Substitutions in a minibinder against tail tubular protein A

The target is tail tubular protein A: MASQTEVCNRALTKIGAARITGILDNSKGARVMNALWDTVRKAELRRKIWQFATVRTTLPAITPAPAWGYNNAFQLPSDFLRLVQVNDTFAVPGLTDYRDQDDSAYVIEGNQLLTVFNAPLKIRYIKDVPDTGVWDALFVEAIAAKLAYEACEEITQSNTKKQTAQQDYTAALRDAVATGAIERPPQGFPDDSWMLIRI

The starting binder, 84 residues long: HHHRLYLYLYYYFEIRNNFLEAHEINLKRLAKLERLHARAVQAGDQEKAEQYADYIEELRAFIEEKIQIYEARMERLEEAYLNQ

Predicted complex (target, then binder):
């Protein structure tokens, strides 16, 4: 279980910088870590399907329905970062291109998901997780390495330490895939017993 | 006797149609991702190329899993109908 300060100090140690006693310290290390923290956390949560940040839920349709183009609108959860799945379809953020018109089953506009699908809508999504206490240990390692990588030019200007931080990051992600902390294929086993008993 | 066949056919077509609808969407997205990946590679945009490659890998695994689930569901449905 790691605090934000502990994660930041792992990053600062990777680049040979002085440790901090808190994120509110009046030091260059603390200011750089604070400037990077929210952006790096959210970006890395979006980049891979981290199991500890994945949510399954159903959404009811909201009113008013879309004026045209789609049958229903759904309010995205307030902690939403990345859509992974809608019903049995895989979602890719920002994949809608009106010129191609190959994929119009749903789009995200603002905080709403618009779709041809009916309620209740089954979604999987990645949530933001600001509380470092519930982070997967390999996510801690990945964030520490990424913070070190991003901070190098401002704090140490060492290409060697920047490259080492990149290597640490890649290793953490590889280990996360291998241990299942990052999702590979989803494992689904439908419960068909109710249907099969009726036949 | 006719009730069992009706239920079998009802579930057969519901499972098949739901799978095919989602599968067609997933295949169109895969084709679009592959075009976007190729464009990113041609443009020298390494960050986008890596992002699209990651999405392609995720989607292919998702499609394969959905095919396996579909085939297993249809096999179990057929067995239930034939074997009671």
């Amino acid at each position: 279980m790691a605090s934000q300060t502990e994660v930041c100090n792992r990053a600062l140690t990777k680049i040979g910088a002085a440790r901090i006693t808190g994120i509110l310290d009046n030091s260059k290390g603390a200011r750089v870590m604070n400037a990077l923290w929210d952006t790096v956390r959210k970006a890395e949560l979006r980049r891979k399907i981290w199991q500890f940040a994945t949510v399954r839920t159903t959404l009811p349709a909201i009113t008013p329905a879309p004026a045209w183009g789609y049958n229903n609108a759904f309010q995205l959860p307030s902690d939403f970062l990345r859509l992974v799945q809608v019903n049995d379809t895989f979602a890719v953020p920002g994949l809608t291109d009106y010129r191609d018109q190959d994929d119009s089953a749903y789009v995200i506009e603002g905080n709403q998901l618009l779709t041809v699908f009916n309620a209740p809508l089954k979604i999987r999504y990645i949530k933001d997780v600001p509380d470092t206490g519930v982070w997967d240990a390999l996510f801690v390692e990945a964030i520490a390495a990424k913070l070190a990588y991003e901070a190098c030019e401002e704090i140490t200007q060492s290409n060697t330490k920047k490259q080492t931080a990149q290597q640490d990051y890649t290793a953490a992600l590889r280990d996360a895939v291998a241990t299942g902390a990052i999702e590979r294929p989803p494992q689904g086993f439908p419960d068909d017993s109710w249907m099969l008993i009726r036949i | 006797h006719h009730h069992r066949l009706y239920l079998y056919l009802y579930y057969y077509f519901e499972i098949r149609n739901n799978f095919l609808e989602a599968h067609e969407i997933n295949l169109k997205r895969l084709a679009k991702l592959e075009r976007l990946h190729a464009r990113a590679v041609q443009a020298g945009d390494q960050e986008k190329a890596e992002q699209y490659a990651d999405y392609i890998e995720e989607l292919r695994a998702f499609i394969e899993e959905k095919i396996q689930i579909y085939e297993a569901r249809m096999e179990r449905l057929e067995e239930a109908y034939l074997n009671q």

All structures and binding changes here are computer predictions, with nothing measured at the bench.

The first design is R29M+R35D+E58L+F62Y. On binder helix 1, R29 hydrogen-bonds to target T89, F90 and Y106 and forms a salt bridge with D103, while R35 pairs with target D102. On helix 2, E58 pairs with target R82, and F62 lies against target Q85, D88, T89 and F90. The result is a large predicted loss, with no reliable placement of the binder. Removing three salt bridges at once may explain it, so the starting binder remains the parent sequence.

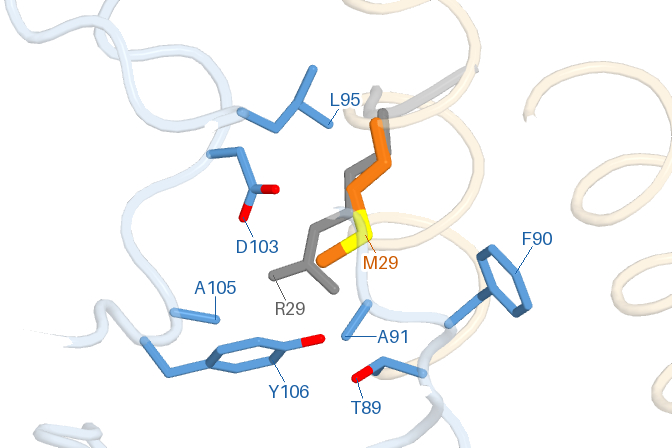
R29M is overlaid on the earlier pose near target T89, F90, D103 and Y106, with the old side chain gray, the new one orange and target residues blue. Here and below, any dashes link polar atoms that lie close in one sampled model; some don't hold up in repeat predictions, and the text doesn't count them.

Next comes R29K+L59A+E64A. R29 holds that same polar network, L59 rests on target F90, and E64 has no lasting partner. This is a predicted gain and becomes the parent sequence. The binder shifts: K29 keeps the hydrogen bond to the target F90 backbone, A59 still touches F90, and A64 meets target P186 and P190. Binder N26 and L33 also reach F90, and R60 finds target F189. The smaller side chains may let the helices settle around F90, though no single substitution can take the credit.

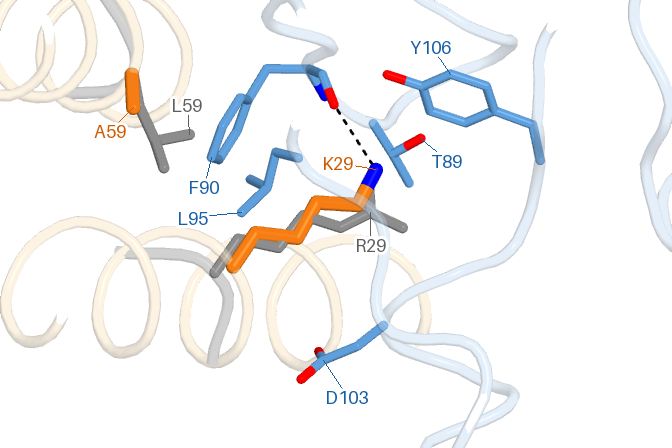
R29K and L59A appear near target F90, L95 and Y106, with the old binder overlaid on the new pose.

K28N+K29R+L33M alters helix 1, where K28 touches target D103, K29 touches F90 and L95, and L33 sits against F90, V92 and L95. Predicted binding is essentially unchanged, and the parent sequence stays. In a shifted pose, N28 loses its contact and M33 leaves F90, while R29 keeps the backbone bond and adds target S104 and Y106. These changes may cancel, and either long basic residue seems workable at 29.

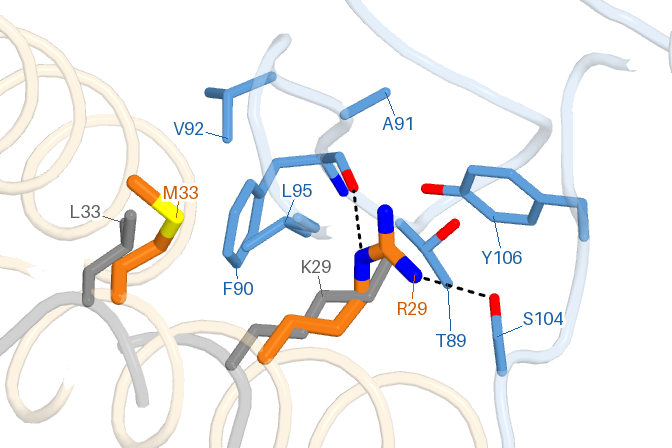
K29R and L33M are shown beside target F90, V92, L95, S104 and Y106.

In H23F+E57R+F62K, the old H23 grazes target W194 and M195, E57 grazes P185 and P186, and F62 covers the Q85 to F90 stretch. A large predicted loss follows, and the complex has no dependable pose. One possible cause is that K62 puts a positive charge where an aromatic ring lay against target F90.

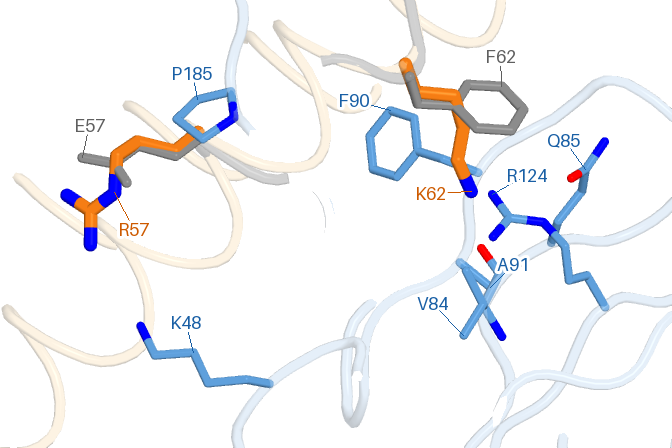
F62K and E57R are overlaid on the earlier pose near target Q85, F90, R124 and P185.

F13Q+L27I+F62Q replaces the same ring, along with F13, which has no regular target contact, and L27, which brushes target W194. There is no appreciable predicted gain or loss, so the parent sequence is kept. Q62 touches target F90 and hydrogen-bonds to the V84 backbone, while I27 sits more firmly on W194. Binder R60 trades target F189 for P185 and D191. Such contacts may compensate for the ring, which is not indispensable here.

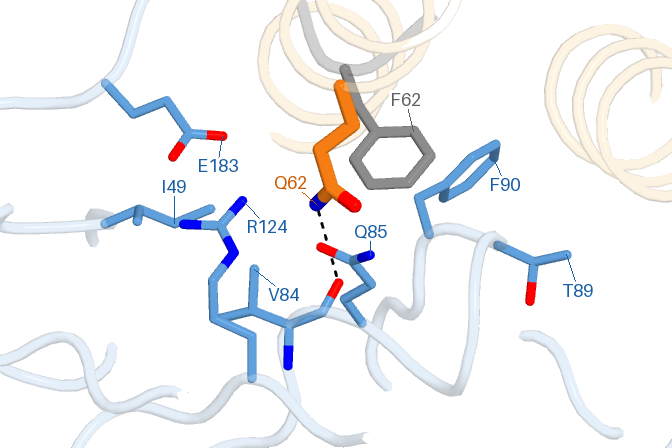
F62Q is shown with target V84, Q85, T89 and F90.

With R16P+A59L+R76E, the outgoing R16 skims target I197 to I199, A59 touches F90, and R76 has no steady partner in this pose. The design gives a predicted loss. Neither P16 nor E76 holds the target. L59 still meets F90, but binder N26 and K29 no longer pack against it. Leucine may crowd its neighbors away from that ring, and proline may disturb helix 1.

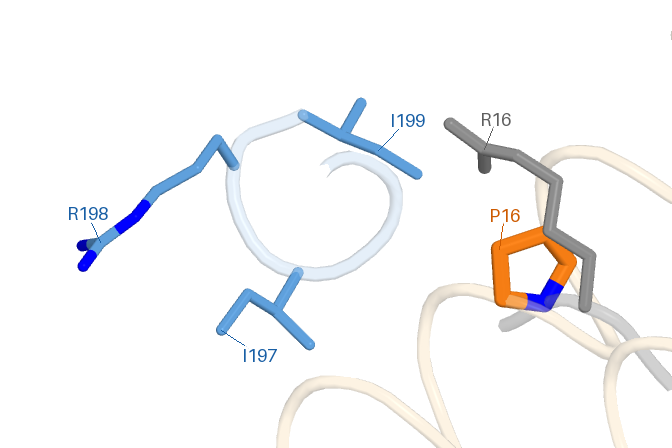
R16P is shown next to target I197, R198 and I199.

K28R+E58Q+R60Y+A64I changes both helices. K28 contacts target D103, E58 contacts I49 and pairs with R82, R60 lies on F189, and A64 touches P186 and P190. Here the outcome is a predicted loss. R28 and Y60 find no stable partners, while I64 touches target P186 and F189. Q58 hydrogen-bonds to target R82 and the R47 backbone, but a neutral amide cannot form the salt bridge, which may matter beside this basic patch.

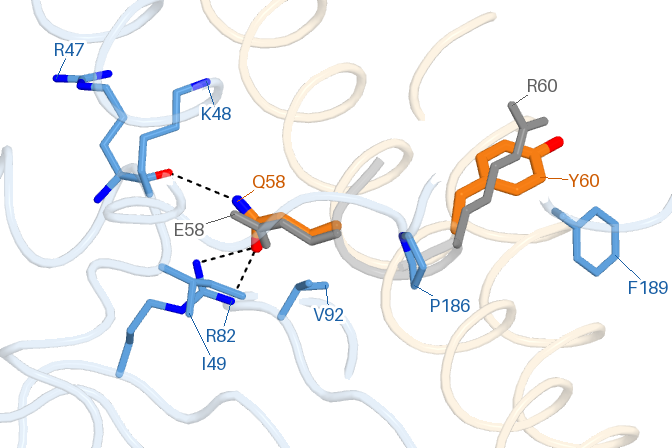
E58Q and R60Y are shown with target R47, I49, R82 and F189.

Then comes K28R+Q51L+K66Q+A72Q. K28 touches target D103, K66 forms a salt bridge with D88, and neither Q51 nor A72 has a steady contact. The combination brings a predicted gain and is carried forward as the parent sequence. L51 now lies against target R47, and binder D54 gains a salt bridge to that arginine. R28 only skims target D102, Q66 only skims Q85 and D88, and Q72 stays free. The R47 contacts are the likeliest explanation, with leucine covering the nonpolar stem and aspartate meeting the charged tip, though Q51L is not tested alone.

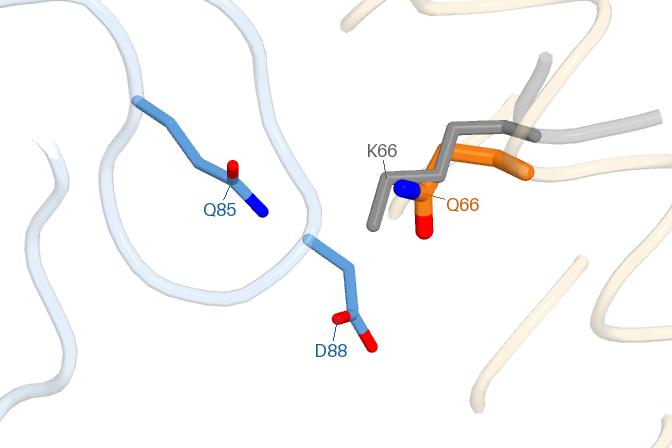
K66Q is shown beside target Q85 and D88.

I25V+E58R+F62Y+I67M involves four contact residues: I25 on target T89, E58 on I49 and R82, F62 on Q85 to F90, and I67 on W194. The predicted loss is large, and no convincing complex forms. R58 would face target R82 with a like charge, which is a plausible cause. F62Y has now appeared in two large losses, but both also remove E58, so its own effect is unclear.

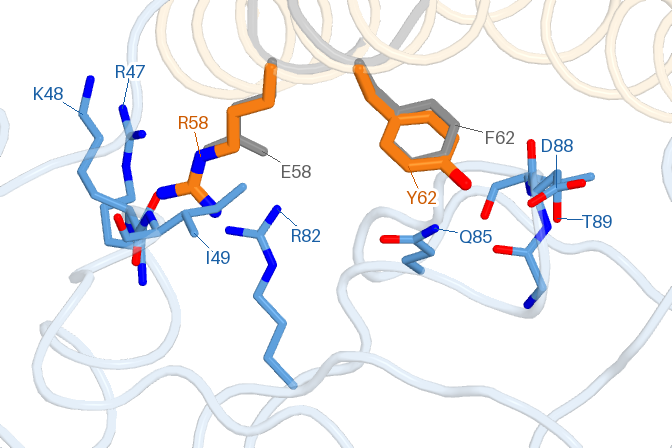
F62Y and E58R are overlaid on the earlier pose near target I49, R82, Q85 and D88.

A59L+A64E+Q66R+Q68E stays within helix 2. A59 touches target F90, A64 now rests on F189, Q66 is at the edge of Q85 and D88, and Q68 has no fixed partner. This comes out as a large predicted loss, even though R66 restores a salt bridge to target D88. E64 hardly reaches F189, and with L59 present, binder N26 and K29 again stop packing against target F90. The repeat suggests that extra bulk at 59 is costly, and a charge at 64 probably suits F189 poorly.

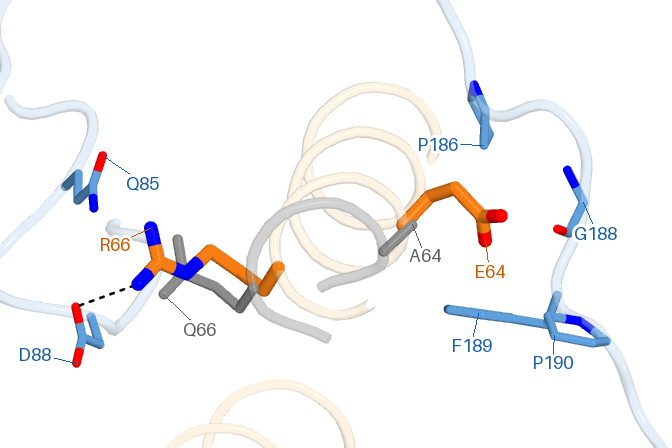
A64E and Q66R are shown with target Q85, D88, G188 and F189.

In R16Y+Y55L+A59P+Q66N, the old R16 contacts target I199, Y55 lies over V92 and P93, A59 meets F90, and Q66 brushes Q85 and D88. The design suffers a large predicted loss and cannot be placed with confidence. Proline lacks the backbone NH that a helix needs, so P59 may distort helix 2 right at the interface. Losing the Y55 ring could add to that.

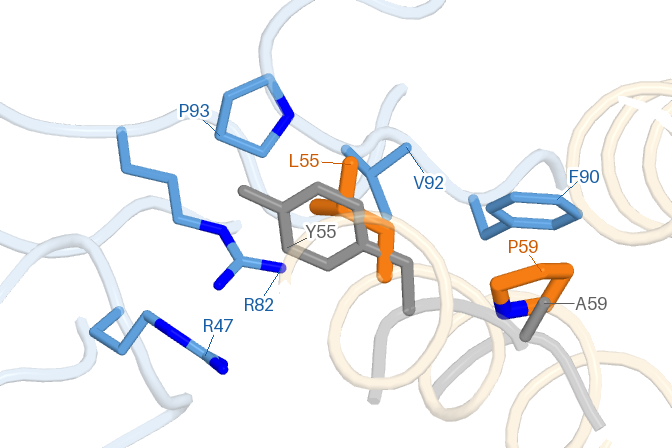
Y55L and A59P are overlaid on the earlier pose near target F90, V92 and P93.

L27G+L51F+E57M+A61E replaces L27, which sits on target W194 and M195, L51 on R47, and E57 and A61, both near P185. A large predicted loss results. The binder moves, G27 and M57 hold nothing, and F51 leaves R47 to graze target P93. E61 keeps P185, but binder R60 loses F189. Giving up both leucine contacts probably contributes, and glycine may also loosen helix 1.

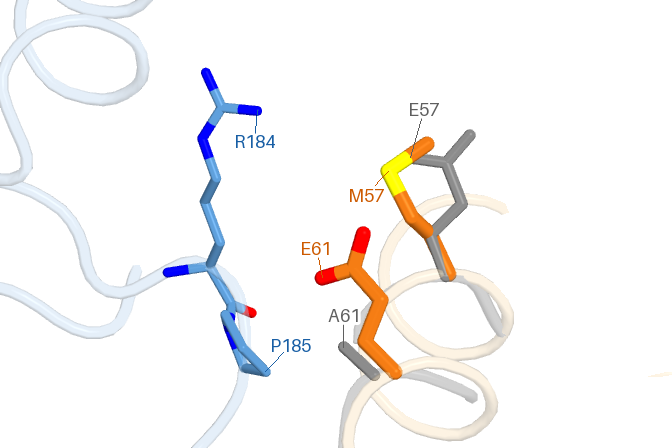
A61E and E57M appear near target R184 and P185, with the old binder overlaid on the new pose.

I25L+L33H+L36Y is confined to helix 1. I25 touches target T89, L33 nestles among F90, V92 and L95, and L36 just reaches L95. Again the predicted loss is large, with no trustworthy pose. Methionine was tolerated at 33 in an earlier design, so polar histidine on this greasy patch is a reasonable suspect, though the bulk of Y36 or the shape of L25 could also matter.

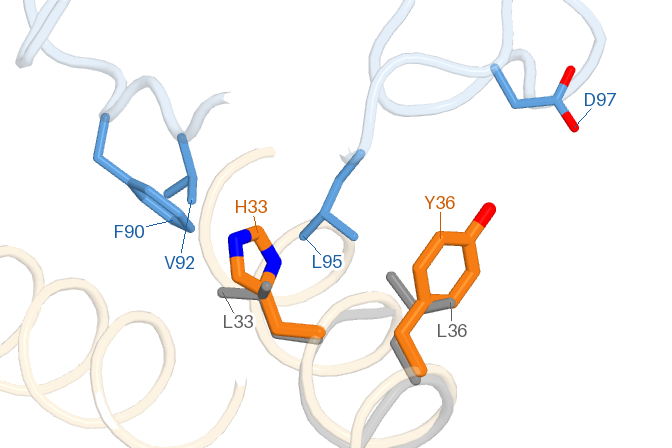
L33H and L36Y are shown with target F90, V92, L95 and D97.

For L20K+K32Q+Q66E, L20 starts against target I197 and I199, and Q66 lightly touches Q85 and D88. K32 hydrogen-bonds to the target L95 backbone and pairs with D100 and D103. The change amounts to a predicted loss. The pose shifts and K20 leaves the isoleucines. Q32 hydrogen-bonds to target Y98 and D103 but has no salt bridges, and E66 sits near acidic D88. Poorer charge matching and the lost hydrophobic contact could each contribute.

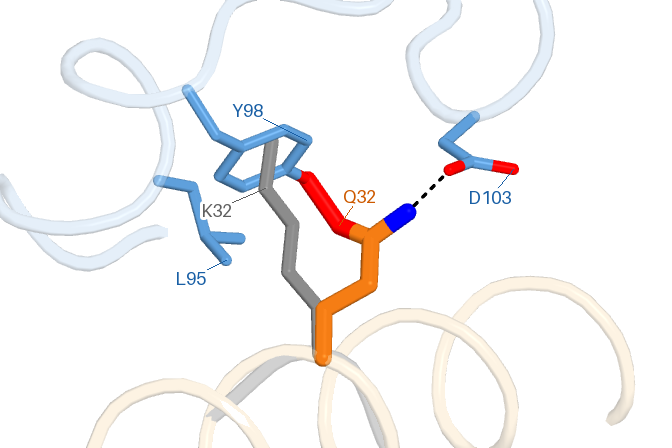
K32Q appears near target L95, Y98 and D103, with the old binder overlaid on the new pose.

R16L+A22I+Y55L+R60Q alters residues that touch target I199, D88, the V92 and P93 pair, and F189, respectively. It produces a large predicted loss. I22 and Q60 keep their partners, but L16 loses I199 and L55 retains only P93. As the binder shifts, its K29 and L33 leave target L95, and L51 leaves R47. Both designs containing Y55L fare badly, hinting that the broad ring helps seat the binder.

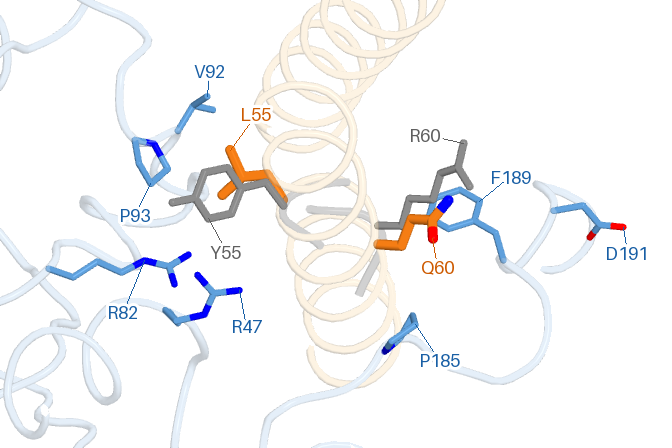
Y55L and R60Q are shown with target V92, P93 and F189.

In R28K+E58Q+F62L, R28 is loosely against target D102, E58 is paired with R82, and F62 spans Q85, D88, T89 and F90. The outcome is a predicted loss. K28 behaves much like arginine, L62 drops D88, and Q58 again replaces the salt bridge with hydrogen bonds. Binder L51 and D54 also lose their hold on target R47. Every design that replaces E58 loses ground, which suggests that its charge matters.

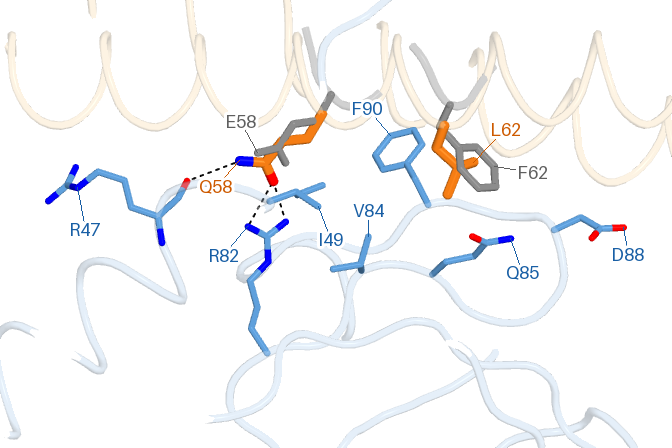
F62L and E58Q are shown with target R47, R82, Q85, D88 and F90.

A59L+A61L+F62N+A64E replaces the alanines touching target F90, P185 and F189, plus the F62 ring over Q85 to F90. The prediction is a large loss, with no well-defined binding position. A59L and A64E have already appeared together in a large loss, so crowding near F90 and charge near F189 may be responsible again. The effects of L61 and N62 cannot be separated out.

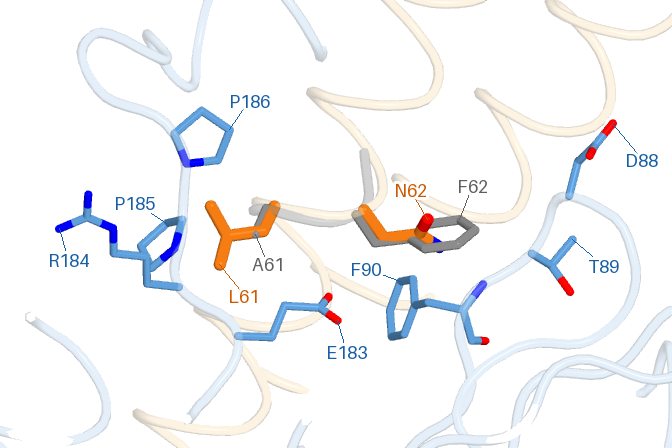
F62N and A61L are overlaid on the earlier pose near target D88, F90 and P185.

The best design combines R29K+L59A+E64A with K28R+Q51L+K66Q+A72Q, giving a large predicted gain over the start and a confidently modelled interface: HHHRLYLYLYYYFEIRNNFLEAHEINLRKLAKLERLHARAVQAGDQEKAELYADYIEEARAFIAEQIQIYEQRMERLEEAYLNQ

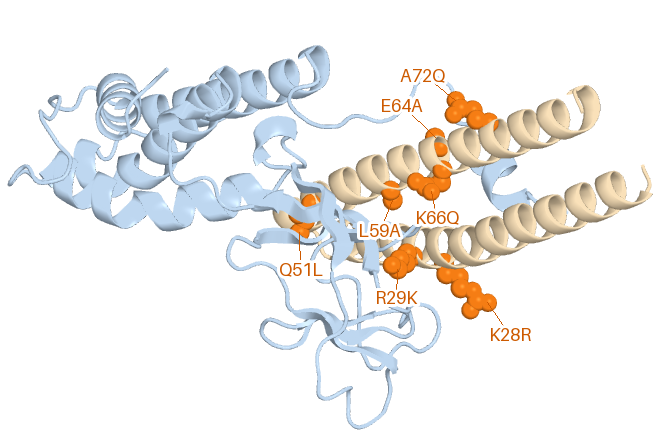
The final complex shows the target in pale blue and the binder in pale orange, with side chains that differ from the start as orange spheres.

Since substitutions always come in groups, the preferences at each position are inferences. The predictions favor a close fit around target F90, V92, P93 and L95. On the binder, that means N26 and lysine or arginine at 29 for backbone hydrogen bonds, a hydrophobic residue at 33, tyrosine at 55, alanine at 59, and phenylalanine or possibly glutamine at 62. They also favor matched charges, with binder D54 and E58 facing target R47, K48 and R82, L51 alongside R47, and K32 facing target D100 and D103.

Along the target's C-terminal stretch, the predictions favor alanine at binder positions 61 and 64 and R60 near target P185 and F189, with hydrophobic residues at 20, 27 and 67 against W194 to I199. A salt bridge from binder position 66 appears dispensable. They disfavor removing or reversing the charge at 58, enlarging 59, introducing a charge at 62 or 64, and putting proline or glycine into the contacting helices.